# Substitutions in a minibinder against a DUF5675 domain protein

The target is a DUF5675 domain-containing protein from a viral metagenome.

Target sequence: MKESFLYRKNTSDEGTEGILICGTFTCYTLEPPWRENRINISCIPTETYLVRLIQTNKFGIVYHLQAVEGRTGILQHSGTVAGDRSKGLMSHTYGCQLFGYKRGMWNNQKAIFNSRVCIKDFIIYMNKESYVLHIEEEY

Starting binder sequence: MTKKEINLSELLKVEGVEEVPGQSLLTASYKGYIINLYIELELQALQADVADSKGNELFIVALDLRKVKEKDMKKEIKKTAKQVIKEIDKYYNQ

Computed backbone of the complex, before any changes:
Amino acid sequence: MKESFLYRKNTSDEGTEGILICGTFTCYTLEPPWRENRINISCIPTETYLVRLIQTNKFGIVYHLQAVEGRTGILQHSGTVAGDRSKGLMSHTYGCQLFGYKRGMWNNQKAIFNSRVCIKDFIIYMNKESYVLHIEEEY
Amino acid sequence: MTKKEINLSELLKVEGVEEVPGQSLLTASYKGYIINLYIELELQALQADVADSKGNELFIVALDLRKVKEKDMKKEIKKTAKQVIKEIDKYYNQ
Repeated sequence: MKESFLYRKNTSDEGTEGILICGTFTCYTLEPPWRENRINISCIPTETYLVRLIQTNKFGIVYHLQAVEGRTGILQHSGTVAGDRSKGLMSHTYGCQLFGYKRGMWNNQKAIFNSRVCIKDFIIYMNKESYVLHIEEEY
Repeated sequence: MTKKEINLSELLKVEGVEEVPGQSLLTASYKGYIINLYIELELQALQADVADSKGNELFIVALDLRKVKEKDMKKEIKKTAKQVIKEIDKYYNQ
């Protein structure tokens, strides 16, 4: 089973920027900021997770993190922004991890781009197999 | 597995089941429990993944889609929805 490492590099109200590394695959990540694991607001705890591939209506085929303490429906999917909803910032996620090939700004908020192609490429690289994700902080 | 769309129609027929909008997965609630619907691709199963109101996963009711003919799909989804509700009711009454 492949192992991926998500390194959280910085965080603010506009989200937590990171880097995903799995063998030769690498991309940027964007998650909400840490807000005490609050449902629909916070990124998830730094842990090791089993990740399984599922089919969803909203995002099609995406990876789904298993056994996340106090959370359900934590996916790796496409999107642009992951700001703190409790402070009124824009977010395309309720705690999920956005992947993308480029960083930038969208309406003056930190953003990630090329997200759909990045998610598709990652799933292809992983051969649609379940994998282990390690989340670490490198602030 | 195909691009077949998942829906809540059979669950929503049950009194007390409500759609929960604004979630990553297709989601309904019933008696304070959360039901997430998706297809688990390794098992080729429609999964009703049930959690409590605090987000703790409790159990899964799964329909093996490999064993279901297209003509029977609606019937089997209806049976799965009824089974999910039955299992939640058992859990609620503990």

All structures and outcomes here are computed rather than measured, and real binding may differ.

## 1. Candidate L25F

With L25F, predicted affinity is far lower than that of the starting design, the first incumbent. Binder Leu25 lies in a loop and rests against target Thr56, Gly73 and Leu75. With Phe there, the binder cannot be placed reliably, which suggests that this site suits a branched aliphatic side chain better than a larger, rigid ring.

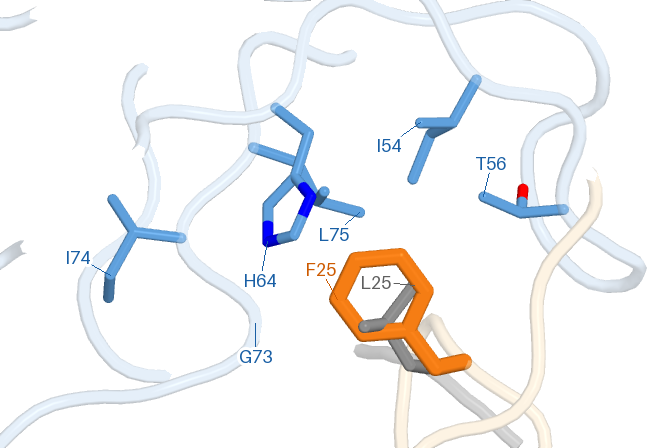
L25F laid onto the earlier pose near target Thr56, Gly73 and Leu75, with the old side chain gray, the new one orange and target residues blue. Here and below, any dashes link polar atoms that lie close in one sampled model; the text follows the consensus of the predictions, so the two can differ.

## 2. Candidate Q23E, S24A, N36D, G55H

Together, Q23E, S24A, N36D and G55H rank worse than the incumbent. Binder loop residue 23 remains marginal, and Ala24 meets target Leu75 as Ser did. Strand residue Asp36 retains the hydrogen bond to target Thr72 and adds one to the Gly73 backbone. In a loop, His55 turns glycine's faint contact with target Ile39, Gly70, Arg71 and Thr72 into packing, and hydrogen-bonds to Thr72. However, binder Ile6 loses its backbone hydrogen bond to target Asn57. The added contacts bring no net benefit, and no single substitution can be blamed.

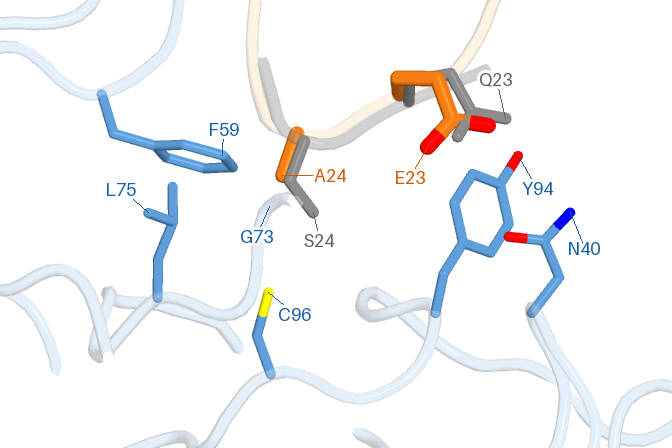
S24A and Q23E, with target Asn40, Phe59, Leu75 and Tyr94.

## 3. Candidate I6Y, G22I, G55H

The combination of I6Y, G22I and G55H underperforms in silico by a wide margin, and its placement is uncertain. In the incumbent, binder Ile6 in the first helix and Gly22 in a loop make backbone hydrogen bonds to target Asn57 and Tyr94, respectively, while Gly55 only grazes the target. Each substitution adds bulk, so crowding is possible, but its source cannot be isolated.

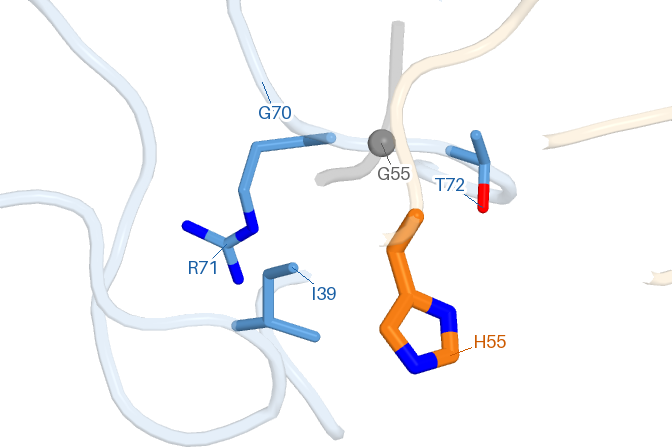
G55H laid onto the earlier pose beside target Ile39, Gly70, Arg71 and Thr72.

## 4. Candidate L41I, E42M, S53H

L41I, E42M and S53H rank far worse, with no dependable model of the complex. Binder loop residue Leu41 pairs its backbone with target Leu53 and lies against Leu53, Ile54, Gln55 and Ile61. Its neighbor Glu42 forms a salt bridge with target Arg52, whereas binder Ser53 merely brushes target Ile39. Methionine cannot make that bridge, and isoleucine's branching near the backbone may disturb the pairing. Either could contribute, as could the larger His53.

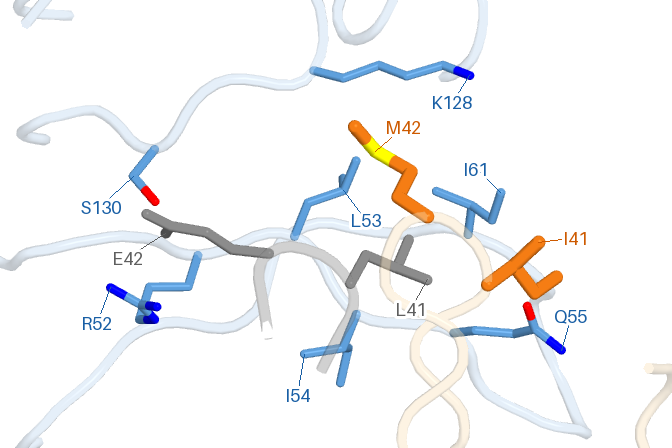
L41I and E42M laid onto the earlier pose, with target Arg52, Leu53, Ile54, Gln55 and Ile61.

## 5. Candidate L41M

L41M raises predicted affinity and becomes the incumbent. Like leucine, binder Met41 keeps the backbone pairing with target Leu53 and nestles against Leu53, Ile54, Gln55 and Ile61. Its flexible chain may fit this largely nonpolar patch more comfortably, although the unchanged contacts do not explain the gain.

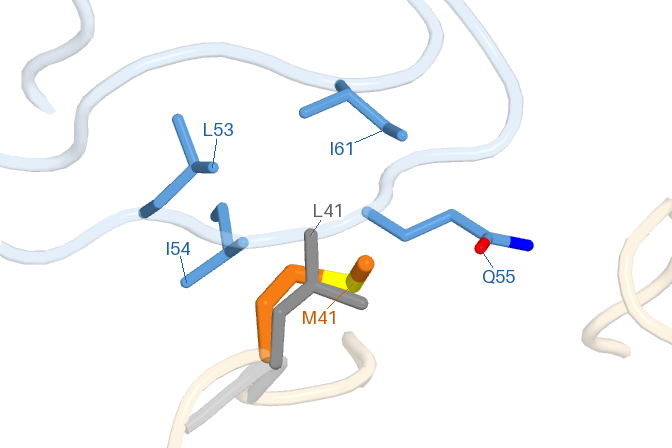
L41M against target Leu53, Ile54, Gln55 and Ile61.

## 6. Candidate G55R

G55R outperforms the incumbent in silico and is carried forward. In the Met41 design, binder Gly55 shares a backbone hydrogen bond with target Arg71. Arg55 exchanges this for packing against target Ile39, Gly70, Arg71 and Thr72. No salt bridge appears, so the benefit probably comes from a long side chain covering the loop surface. Histidine reaches the same patch in candidate 2, but the accompanying substitutions prevent a direct comparison.

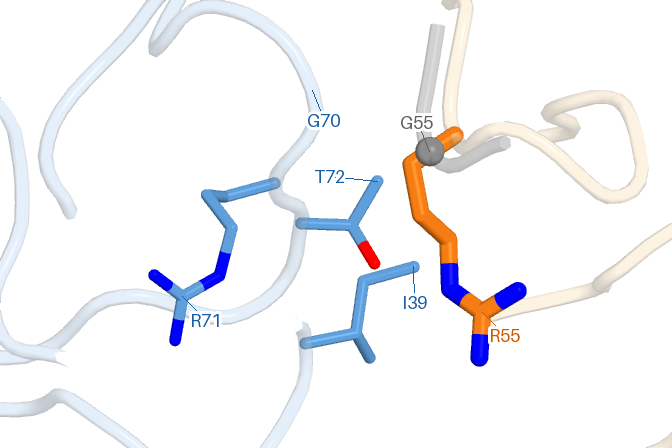
G55R beside target Ile39, Gly70, Arg71 and Thr72.

## 7. Candidate L43D

L43D leaves predicted affinity about the same and is not retained. Binder loop residue Leu43 has no persistent target contact, whereas Asp43 forms a salt bridge with target Arg52. Binder Ile6 also gains contact with target Thr56. Because binder Glu40 and Glu42 already engage Arg52, another acid may have little to add.

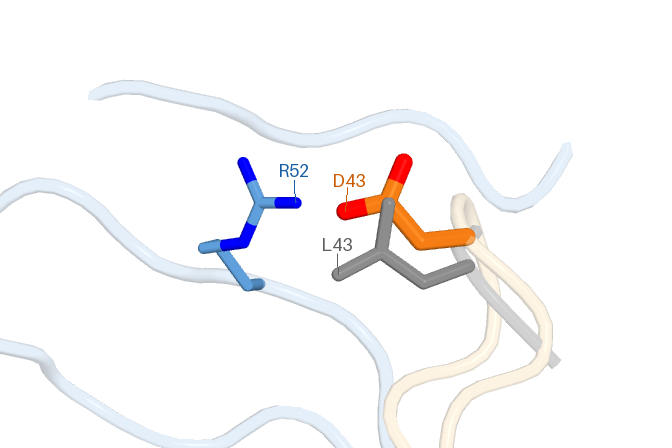
L43D with target Arg52.

## 8. Candidate I6L, L25K, R55Q, E57Q

Predicted affinity falls sharply with I6L, L25K, R55Q and E57Q, and the binding mode becomes uncertain. Lys25 puts a charge where the binder's leucine meets target Thr56, Gly73 and Leu75, a plausible penalty. The binder also loses the arginine that covers target Ile39 and Gly70 to Thr72. Binder Ile6 bonds to target Asn57 through its backbone, and loop residue Glu57 is peripheral, so those changes seem milder, though none is tested alone.

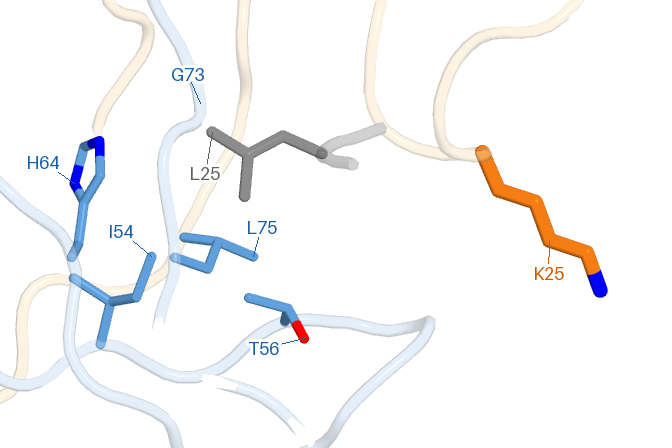
L25K laid onto the earlier pose near target Thr56, Gly73 and Leu75.

## 9. Candidate Y38N

Y38N ranks far worse than the incumbent. Binder Tyr38, on the second strand, lays its ring against target Ile54 and His64. With the small, polar asparagine, no reliable complex is predicted. The broad aromatic surface therefore appears to be an anchor of the interface.

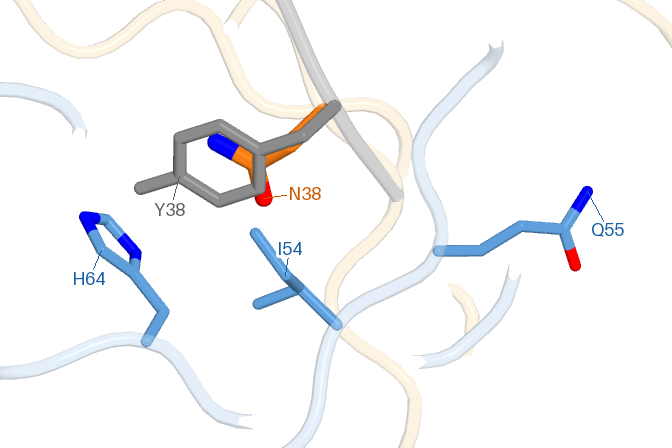
Y38N with target Ile54, Gln55 and His64.

## 10. Candidate I6S, Q23S, S24F, E40Q

The candidate carrying I6S, Q23S, S24F and E40Q underperforms heavily in silico and lacks a trustworthy placement. In the incumbent, binder Ser24 hydrogen-bonds to the target Gly73 backbone and touches Leu75, while strand residue Glu40 pairs with target Arg52. Phe24 removes the hydroxyl and adds bulk, and Gln40 removes the charge. Either may matter, but the changes to binder Ile6, by target Asn57, and to the marginal Gln23 cannot be excluded.

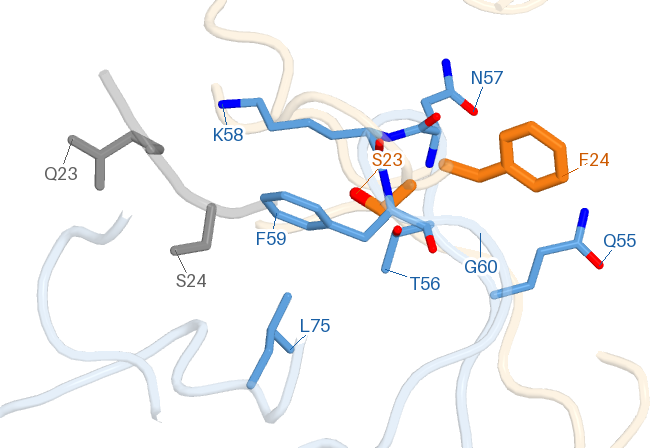
S24F and Q23S laid onto the earlier pose, with target Thr56, Asn57, Lys58, Phe59 and Leu75.

## 11. Candidate K4M, G22S, E40D, M41L

K4M, G22S, E40D and M41L jointly rank better, giving a new incumbent. Binder helix residue 4 goes from skimming target Gln55 to making a backbone hydrogen bond with it. Ser22 settles against target Tyr94, which glycine only grazed in the preceding incumbent. The shorter Asp40 preserves the salt bridge to target Arg52, and the restored Leu41 keeps methionine's contacts.

Binder Ile6 also gains packing with target Gln55 and Thr56, as does binder Leu26 with target Asn57. Closer seating along this stretch may explain the result, which does not show that leucine itself beats methionine at position 41.

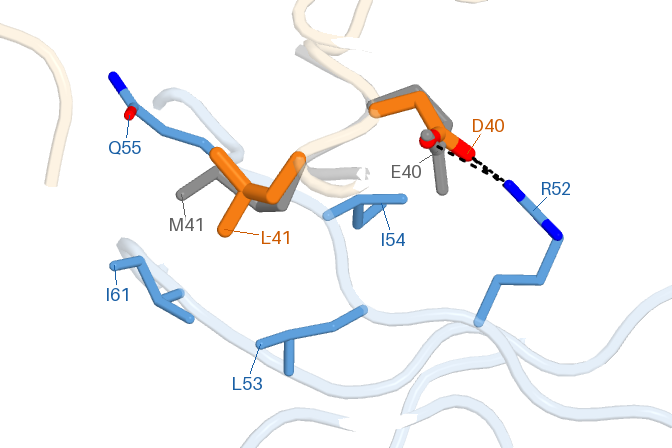
M41L and E40D, with target Arg52, Leu53, Ile54, Gln55 and Ile61.

## 12. Candidate E42W, L43E

Predicted affinity is lower with E42W and L43E. Binder Glu42 has a salt bridge to target Arg52 and a hydrogen bond to Ser130. Trp42 loses both and makes only glancing contact with Arg52 and Leu53. Glu43 bridges to target Arg52, which leucine scarcely reached, but apparently does not compensate. As in candidate 7, an acid at position 43 comes with no overall gain.

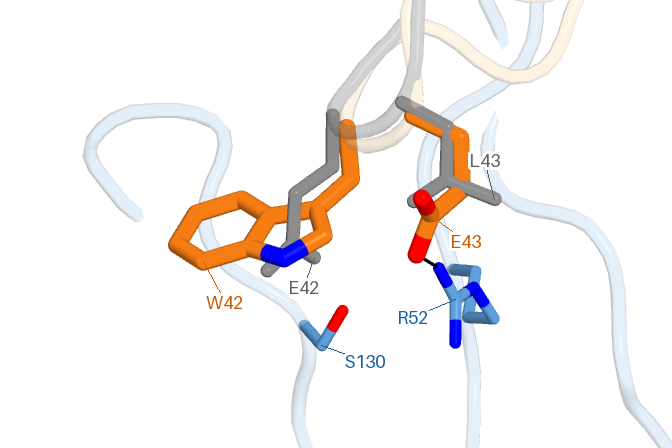
E42W and L43E, with target Arg52 and Ser130.

## 13. Candidate I6L, S22T

I6L with S22T underperforms the incumbent in silico. Binder Leu6 keeps the backbone hydrogen bond to target Asn57, but its packing shifts from Gln55 and Thr56 to Thr56 and Asn57. Binder Thr22 meets target Tyr94 as serine did. These modest differences do not clearly account for the decline.

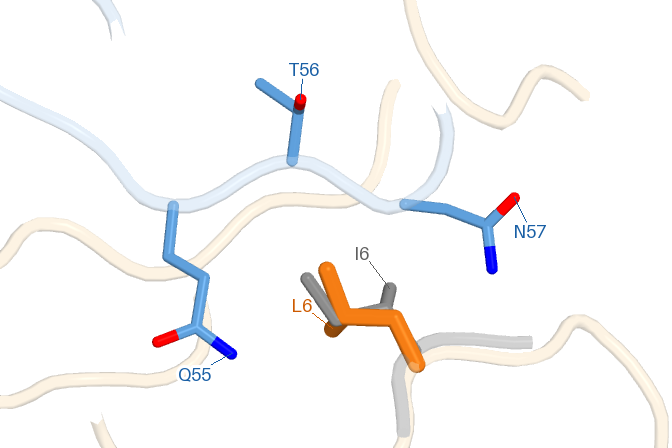
I6L with target Gln55, Thr56 and Asn57.

## 14. Candidate T2S, I6Y, D49Q

With T2S, I6Y and D49Q, predicted affinity is higher, and all are carried forward. Binder Ser2 hydrogen-bonds to target Asn57, whereas threonine only brushed Gln55. Tyr6 gives up isoleucine's contacts with target Gln55 to Asn57, but binder Met4 now lies against Gln55 and Thr56, and Glu5 against Asn57. Gln49, on the third strand, stays at the fringe near target His64 and Thr72.

The binder's N-terminal segment appears to reseat, with neighbors taking over from residue 6. Tyr6, also present in candidate 3, is thus tolerated in this background.

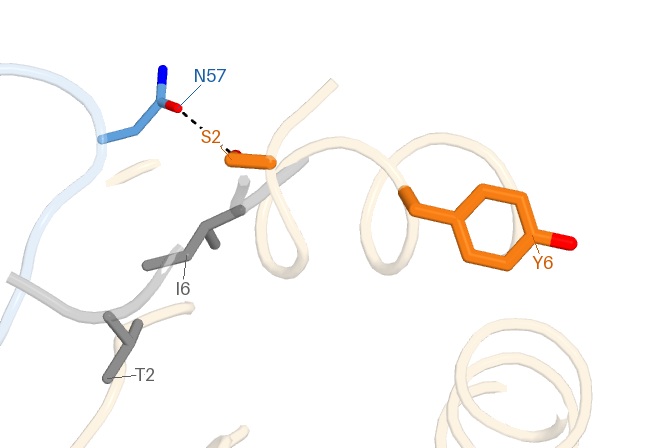
I6Y and T2S near target Asn57, with the old binder laid onto the new pose.

## 15. Candidate Q44N, A62P

Q44N and A62P outperform the incumbent in silico and are retained. These binder positions, on the third and fourth strands, have no lasting target contact before or after. Elsewhere, binder Asn56 gains a hydrogen bond to the backbone of target Gly70. An indirect effect on the binder's shape is plausible, but neither substitution can be credited individually.

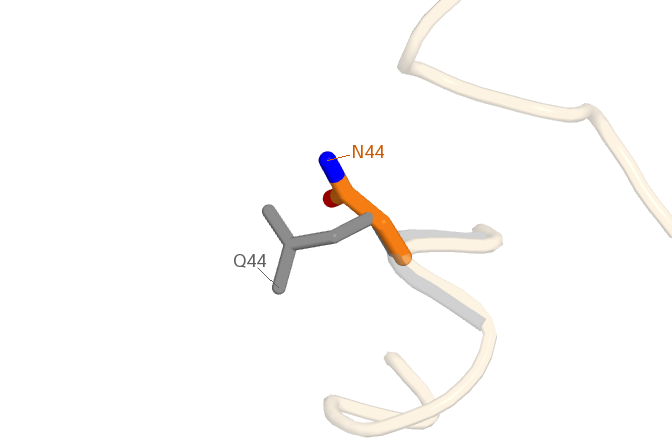
Q44N, with no target residue close enough to be drawn.

## 16. Candidate E5G

E5G ranks about level with the incumbent, which stays in place. Binder Glu5 both touches and hydrogen-bonds to target Asn57, and glycine does neither. The bond between binder Asn56 and target Gly70 also disappears. These interactions therefore seem to contribute little to the prediction.

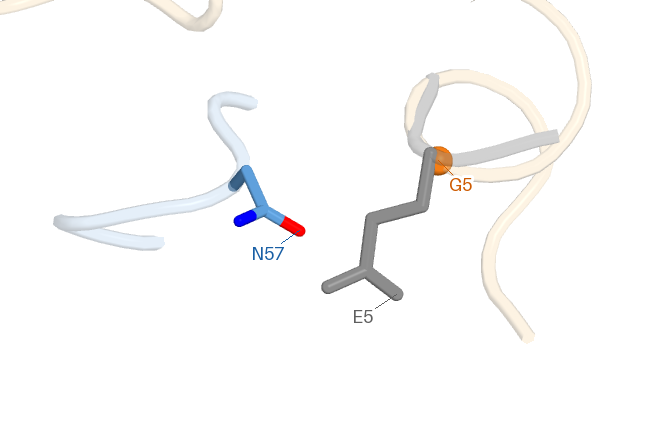
E5G with target Asn57.

## 17. Candidate S2N

Predicted affinity is essentially unchanged by S2N, which is not adopted. Binder Asn2 hydrogen-bonds to target Asn57 just as serine does, and binder Glu42 adds packing against target Arg52. Either small polar side chain appears adequate at this terminal position.

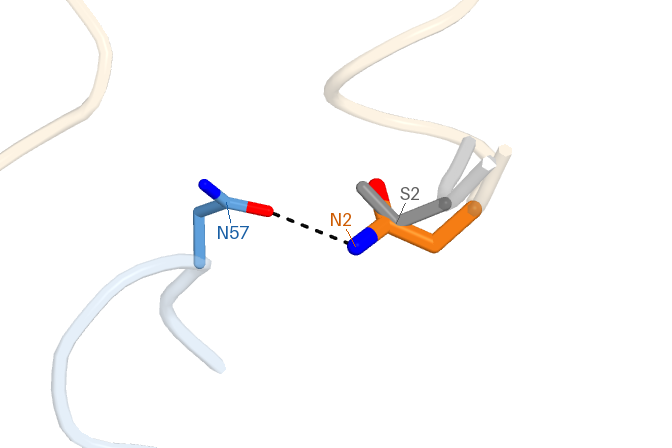
S2N with target Asn57.

## Final design

Candidate 15 is the best overall. It ranks far better than the starting design and has a confidently predicted interface. It carries T2S, K4M, I6Y, G22S, E40D, Q44N, D49Q, G55R and A62P, with position 41 back at leucine.

Final binder sequence: MSKMEYNLSELLKVEGVEEVPSQSLLTASYKGYIINLYIDLELNALQAQVADSKRNELFIVPLDLRKVKEKDMKKEIKKTAKQVIKEIDKYYNQ

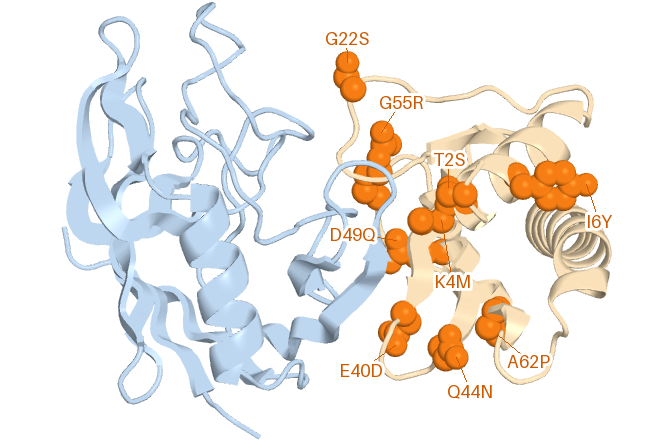
The final complex, with the target pale blue, the binder pale orange and side chains that differ from the start as orange spheres.

## What the predictions favor

The predictions favor a binder that pairs with the target strand from Arg52 to Thr56, with the backbones of binder Ile39 and Leu41 bonding to target Gln55 and Leu53. Around this pairing, they favor the ring of Tyr38 against target Ile54 and His64, leucine or methionine at binder position 41, and Leu25 against target Thr56, Gly73 and Leu75. A long arginine at binder position 55 covers target Ile39 and Gly70 to Thr72.

With weaker evidence from combined substitutions, they favor acids at binder positions 40 and 42 facing target Arg52, and small serines at 22 and 24 beside target Tyr94 and Gly73. The N-terminal segment is more adaptable, ending with Met4 along target Gln55 to Asn57 and a small polar residue at position 2.

The clearest changes to avoid are phenylalanine at binder position 25 and a small polar replacement for Tyr38. Removing either acid or placing a charge at 25 is also suspect, and a further acid at 43 brings no predicted gain.